Scientist: The target is a PadR N-terminal domain-containing transcription regulator from Desulfosarcina, possibly just one domain of it, and the binder is a nanobody.

Target: MNRNSVGPAMSQKIFSMNLEVETVSLYLLCCAVADTGAAITRTTLQDKWNGSRASLERELRRLEEKNILCRDDAEAEGYPVYQMVGEKRWR

Starting design: QVQLQESGGGLVQAGGSLRLSCAASGTISNILAMGWYRQAPGKEREFVAAIVNGVHTYYADSVKGRFTISRDNAKNTVYLQMNSLKPEDTAVYYCAVWQLLGGGGGLYVYWGQGTQVTVSS

Co-folded model of the target and the binder:
Amino acid sequence: MNRNSVGPAMSQKIFSMNLEVETVSLYLLCCAVADTGAAITRTTLQDKWNGSRASLERELRRLEEKNILCRDDAEAEGYPVYQMVGEKRWR
Amino acid sequence: QVQLQESGGGLVQAGGSLRLSCAASGTISNILAMGWYRQAPGKEREFVAAIVNGVHTYYADSVKGRFTISRDNAKNTVYLQMNSLKPEDTAVYYCAVWQLLGGGGGLYVYWGQGTQVTVSS
Repeated sequence: MNRNSVGPAMSQKIFSMNLEVETVSLYLLCCAVADTGAAITRTTLQDKWNGSRASLERELRRLEEKNILCRDDAEAEGYPVYQMVGEKRWR
Repeated sequence: QVQLQESGGGLVQAGGSLRLSCAASGTISNILAMGWYRQAPGKEREFVAAIVNGVHTYYADSVKGRFTISRDNAKNTVYLQMNSLKPEDTAVYYCAVWQLLGGGGGLYVYWGQGTQVTVSS
């Protein structure tokens, strides 16, 4: 079986929201990170993001703005962990 | 690295049809999605259609019911059948491919060079 298949956990609505390619790309990366069981954090994303740190920060803000990602309540370390929000709540 | 070869653009009268093709070659494993974007002069690039995991299809509202995306997995080729074309469909159409490489290679987006579609009234 192809373990790299994008499964039901990815919301396909991402393509219908008329988002920039970079924003879609970060969403797909978030899905891939989550599929490995890893937390979605700046650290786990940065290692696989081929753009600049500034672009990563910008695209994270765009996903939060659309309520596609949200931050958990504050972690003890001060590093946010992102959660993927169900597509019914995307703006 | 993935190479994309687009074809099928051209000039067509309103109401007509065209079929775009985009063949992917090279290191083609781990392709998450393939799709089409378009850009008309003076406008921002916009999403047209995508096929995810080889089977799930998505369309911009402006093309639903008129355009059909499909994929031939054996040829790693994505198609866009465009029917009932309108002058507002006039644009350069770009193929896009999302690939996630393992082993720390990361996420890549590949673009074709674009193919012109012109719909005359």

Numbering each chain sequentially, how does the nanobody sit?

Colleague: Framework residues Y37 and W111 rest on the target's V21. Framework F47 joins A50, V52 and Y58 of CDR2 around the target's helical F15, with V52 also reaching M10 and Y58 reaching Q12. In CDR3, W98 lies against the target's S25 and L28, while L107 and Y108 meet the stretch from K48 to N50. Every structure and binding effect here comes from a model's predictions, with nothing measured.

Scientist: The first round is G106→Q/V109→E in CDR3. G106 grazes the target's K48 and N50, and V109 its V21 and S25. What happens?

Colleague: The pair is expected to reduce affinity, and the model finds no convincing placement. Losing glycine's flexibility or putting a charge near V21 could be responsible.

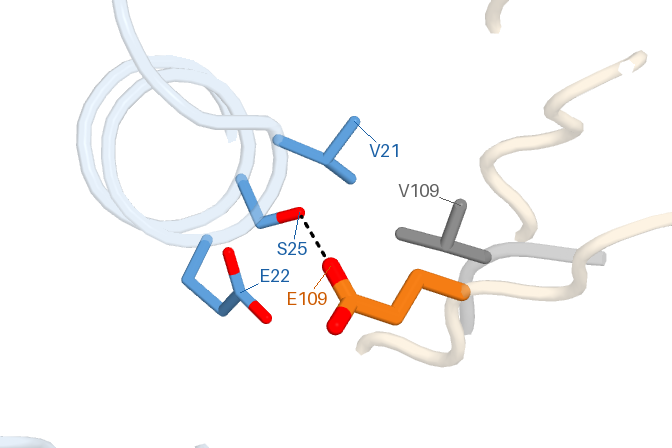
V109→E beside target V21, E22 and S25, with the old side chain gray, the new one orange and target residues blue. Throughout, dashed lines are the polar contacts of just the one model drawn; the text counts only contacts that most of the models share.

Scientist: What about Y108→R, where the tyrosine leans on the target's N50?

Colleague: It comes out about level. Arginine leans on N50 too, though the binder's L107 loses its hydrogen bond there and other contacts shuffle. The ring seems dispensable.

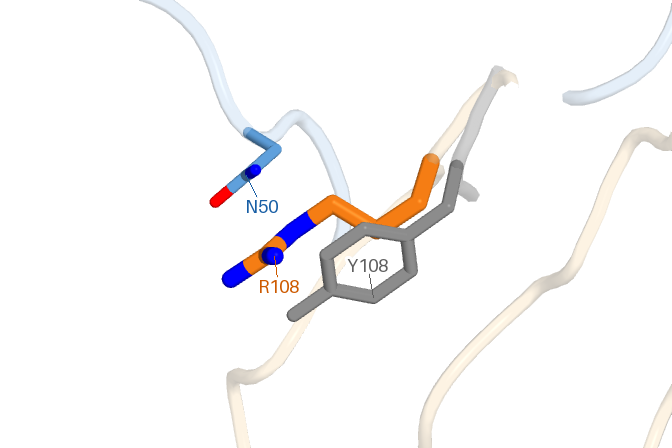
Y108→R next to target N50.

Scientist: W98 covers the target's S25 and L28 and hydrogen-bonds to S25. How does W98→S fare?

Colleague: It is inferior by the score, with no reliable pose. Serine can hydrogen-bond, but probably cannot fill the space tryptophan occupies against that helix.

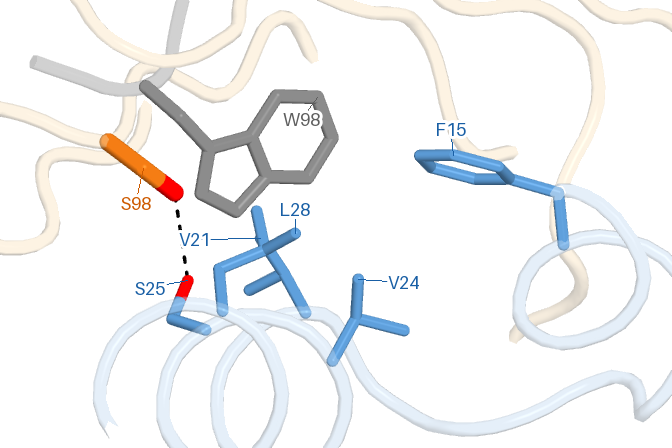
W98→S with target F15, V21, V24, S25 and L28.

Scientist: In CDR2, N53 has no lasting contact with the target. What does N53→S do?

Colleague: Predicted affinity is essentially unchanged. Serine makes no lasting contact either, so the swap apparently leaves the interface alone.

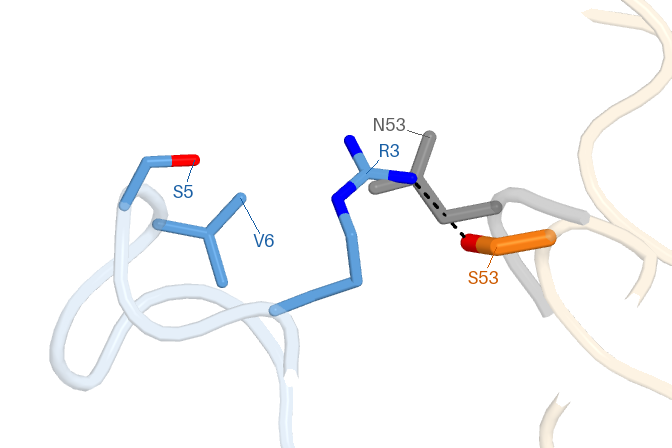
N53→S near target R3, S5 and V6.

Scientist: And N53→D, putting a charge at that same unengaged position?

Colleague: Again the score is about the same. Aspartate finds no steady partner, and presumably stays solvated.

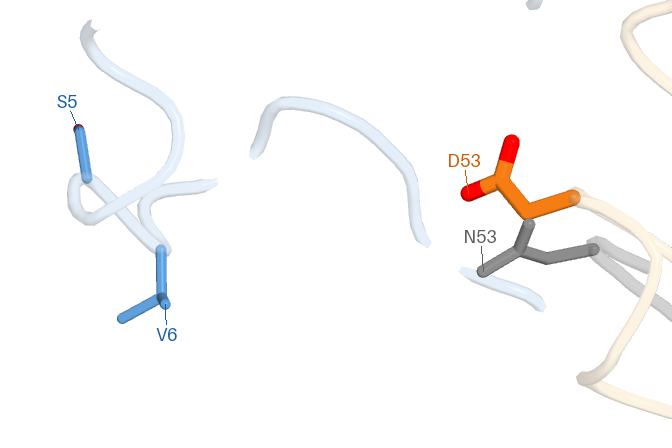
N53→D near target S5 and V6.

Scientist: Next is A33→Y/H56→F, in CDR1 and CDR2. Neither original residue touches the target consistently.

Colleague: This is expected to reduce affinity, and the complex has no dependable arrangement. Tyrosine may be too bulky near the target's F15, but I cannot separate its effect from the phenylalanine's.

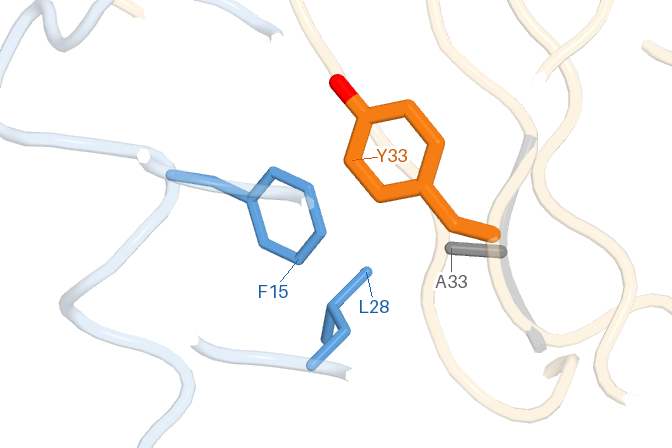
A33→Y with target F15 and L28, the variant laid onto the earlier design's pose.

Scientist: N30 in CDR1 also lacks a steady contact. What comes of N30→Y?

Colleague: No real change is predicted. The binder's Y58 picks up the target's M10, but the new ring engages nothing, probably because it is too far away.

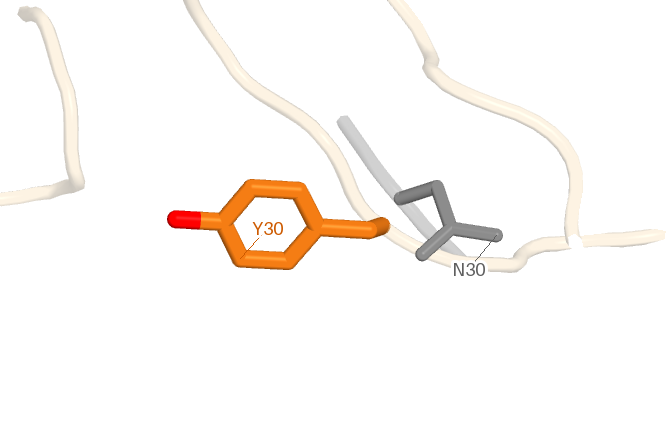
N30→Y, with the old binder laid onto the new pose and no target residue close enough to draw.

Scientist: How about Y108→I, replacing the ring against the target's N50 with a branched side chain?

Colleague: It roughly ties with the current lead. Isoleucine only brushes N50, while neighboring L107 gains the target's L28 and loses its backbone bond to K48. Close packing at 108 appears optional.

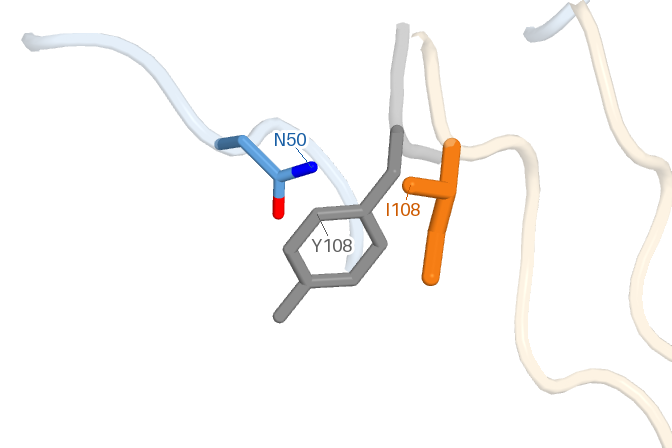
Y108→I beside target N50.

Scientist: A50 and Y58 both touch the target's F15, and Y58 also touches Q12. What does A50→L/Y58→L give?

Colleague: A design inferior by the score, which the model cannot dock with confidence. Leucine at 50 might crowd F15, though either edit could be the cause. The starting design remains the current lead.

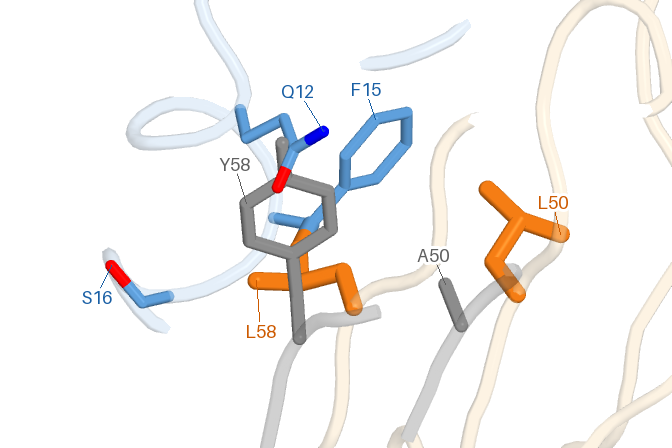
A50→L/Y58→L with target Q12, F15 and S16.

Scientist: Then Y58→D alone, exchanging that ring on Q12 and F15 for a short acid?

Colleague: That is expected to enhance affinity greatly, and it becomes the current lead. D58 keeps contact with Q12 and hydrogen-bonds to both the side chain and backbone of the target's S16. The binder's L32 now reaches L28, A33 reaches F15 and F47 reaches S16, while its E44 no longer sits near the like-charged target E20. I infer that a small hydrogen-bond acceptor suits this polar spot and lets the surfaces settle together.

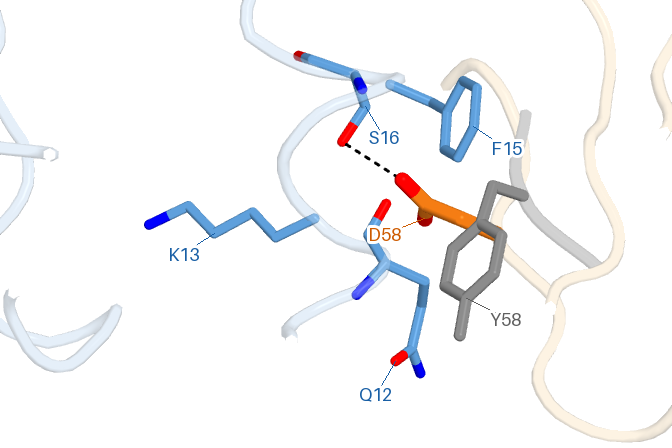
Y58→D with target Q12, K13, F15 and S16.

Scientist: With D58 in place, what about A50→V, where alanine meets the target's F15?

Colleague: Valine is expected to reduce affinity. It still touches F15, but the new contacts of L32 and A33 disappear, along with D58's bond to the S16 backbone. Even a little extra bulk seems to prop the surfaces apart.

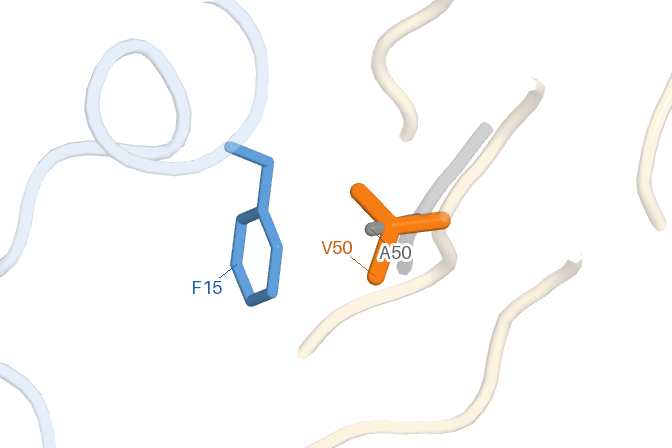
A50→V against target F15.

Scientist: Now L107→K/Y108→N. L107 lies on the target's S25, with its backbone bonded to K48 and N50, and Y108 rests on N50.

Colleague: The result is inferior by the score. The pose shifts, and K107 keeps only the N50 bond. N108 touches the target's W49 and bonds to E22 and the N50 backbone, but A33 leaves F15 and D58 loses the S16 backbone. The new CDR3 contacts may come at the expense of the fit elsewhere.

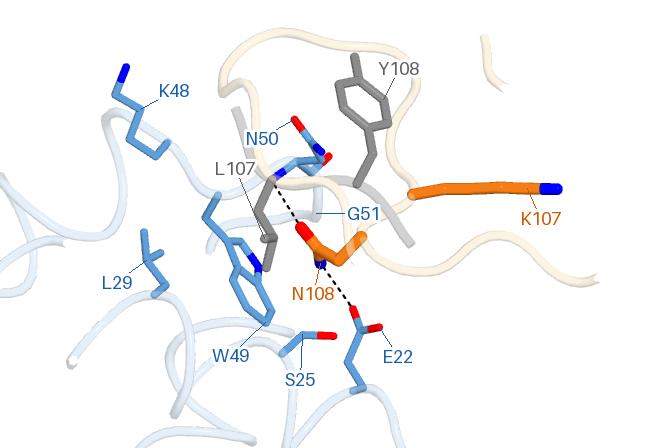
L107→K/Y108→N with target E22, S25, L29, K48, W49, N50 and G51.

Scientist: What if the tyrosine on N50 changes by itself, as Y108→T?

Colleague: Expected affinity holds about steady, so the current lead stays. Threonine hydrogen-bonds to the target's N50, which perhaps just replaces the lost packing.

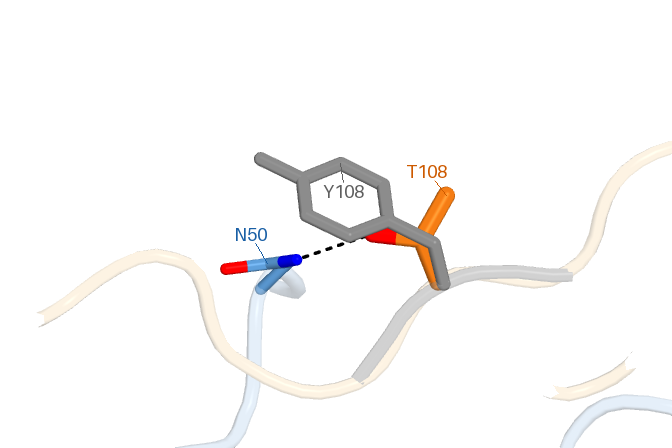
Y108→T next to target N50.

Scientist: This round is H56→N/Y108→R. In the current lead, H56 touches the target's Q12 and Y108 still meets N50.

Colleague: The pair is superior by the score, and both edits join D58 in the new current lead. N56 stays against Q12, while R108 only skims N50, so the contacts do not explain the gain. Y108→R alone was neutral, but that was before D58, and I cannot credit either edit separately.

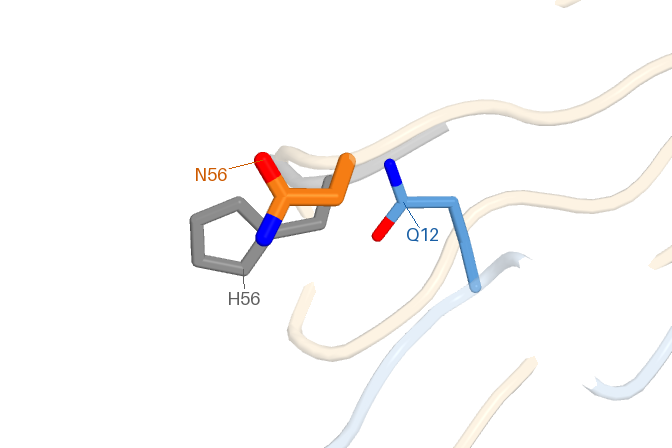
H56→N beside target Q12.

Scientist: How does N53→I/L100→V do? N53 now grazes the target's M10, and L100 in CDR3 lies against K48.

Colleague: It is expected to reduce affinity sharply. I53 has no steady contact, and V100 leaves K48 and merely brushes the target's A32. A33 loses F15, D58 loses a bond to S16, and the binder's G105 loses its backbone bond to N50. Valine may be too short to reach K48, although isoleucine could also contribute.

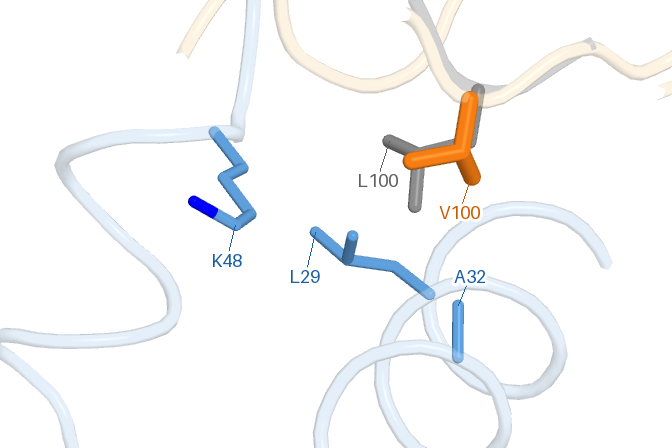
L100→V with target L29, A32 and K48.

Scientist: And W98→R/L107→D? W98 spans the target's F15, S25 and L28, while L107 meets S25 and bonds through its backbone to K48 and N50.

Colleague: That is far inferior by the score, and no trustworthy pose emerges. Both edits put charges where hydrophobic side chains sat against the helix, and stripping water from those charges is probably costly.

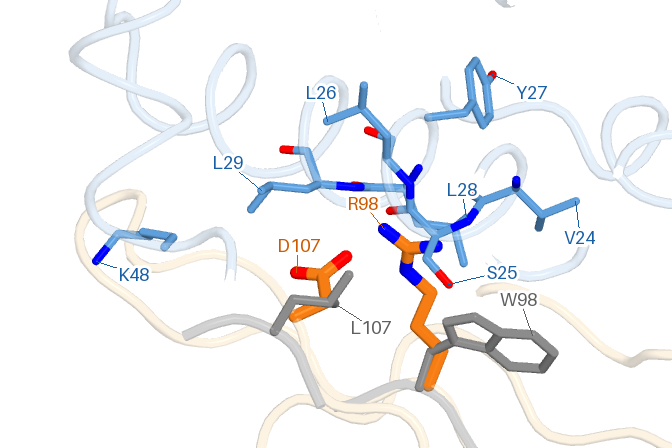
W98→R/L107→D with target V24, S25, L26, Y27, L28, L29 and K48, the variant laid onto the earlier design's pose.

Scientist: What about L32→I/D58→L? L32 touches the target's L28, and D58 touches Q12 and bonds to S16.

Colleague: Predicted affinity falls steeply. I32 loses L28, and L58 lies on Q12 and F15, as tyrosine did, without bonding to S16. G105 and L107 also lose their bonds to N50. This fits a preference for an acceptor at 58, though the edit at 32 may share the blame.

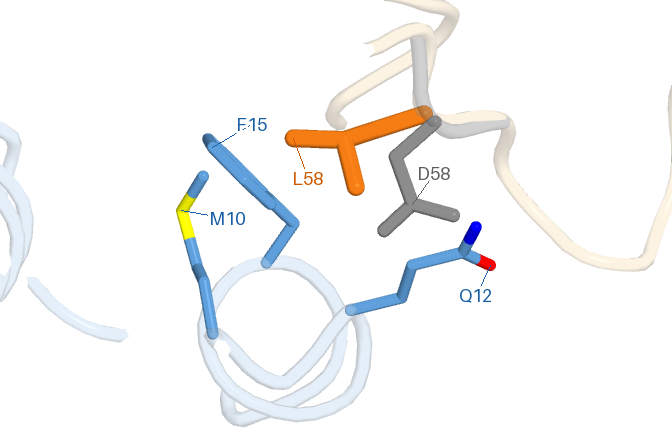
D58→L with target M10, Q12 and F15, the old binder laid onto the new pose.

Scientist: Then N56→S/L107→Y, with N56 against the target's Q12, and L107 on S25 with its backbone bonds to K48 and N50?

Colleague: This is expected to reduce affinity by a wide margin. Y107 keeps those contacts and adds packing against L29, W49 and N50, but S56 hardly reaches Q12 and G105 loses its N50 bond. Serine may be too short, or tyrosine may disturb the loop. Broader contact does not guarantee a better prediction.

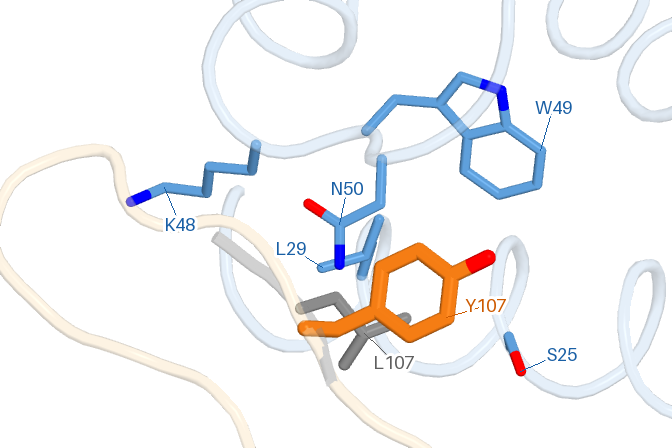
L107→Y with target S25, L29, K48, W49 and N50.

Scientist: Which design comes out best overall?

Colleague: The one carrying H56→N/Y58→D/Y108→R. It is far superior to the start by the score, with a confidently modelled interface.

Final design: QVQLQESGGGLVQAGGSLRLSCAASGTISNILAMGWYRQAPGKEREFVAAIVNGVNTDYADSVKGRFTISRDNAKNTVYLQMNSLKPEDTAVYYCAVWQLLGGGGGLRVYWGQGTQVTVSS

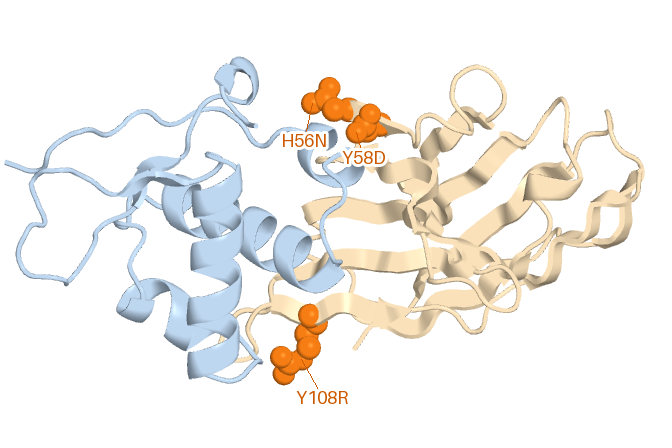
The final complex, with the target pale blue, the binder pale orange and side chains that differ from the start as orange spheres.

Scientist: So what does this target want from a binder?

Colleague: The predictions favor a close hydrophobic fit with polar edges. The target's F15 is surrounded by the binder's A33, F47, A50, V52 and W98, and position 50 does best kept small. W98 supplies a large ring against S25 and L28, L32 also meets L28, and Y37 and W111 cover V21.

At one edge, the clearest gain comes from aspartate at 58 bonding to the target's S16, with N56 alongside on Q12. At the other, the favored design keeps L100 against K48 and L107 against S25, with the CDR3 backbone bonding to K48 and N50. Position 108 tolerates varied side chains, while tyrosine at 30 and serine or aspartate at 53 make little difference.

The predictions argue against shrinking W98 or enlarging A50. Less firmly, because these edits came in pairs, they also discourage bulk at 33, a shorter residue at 100, leucine at 58, and charges at 98, 107 or 109.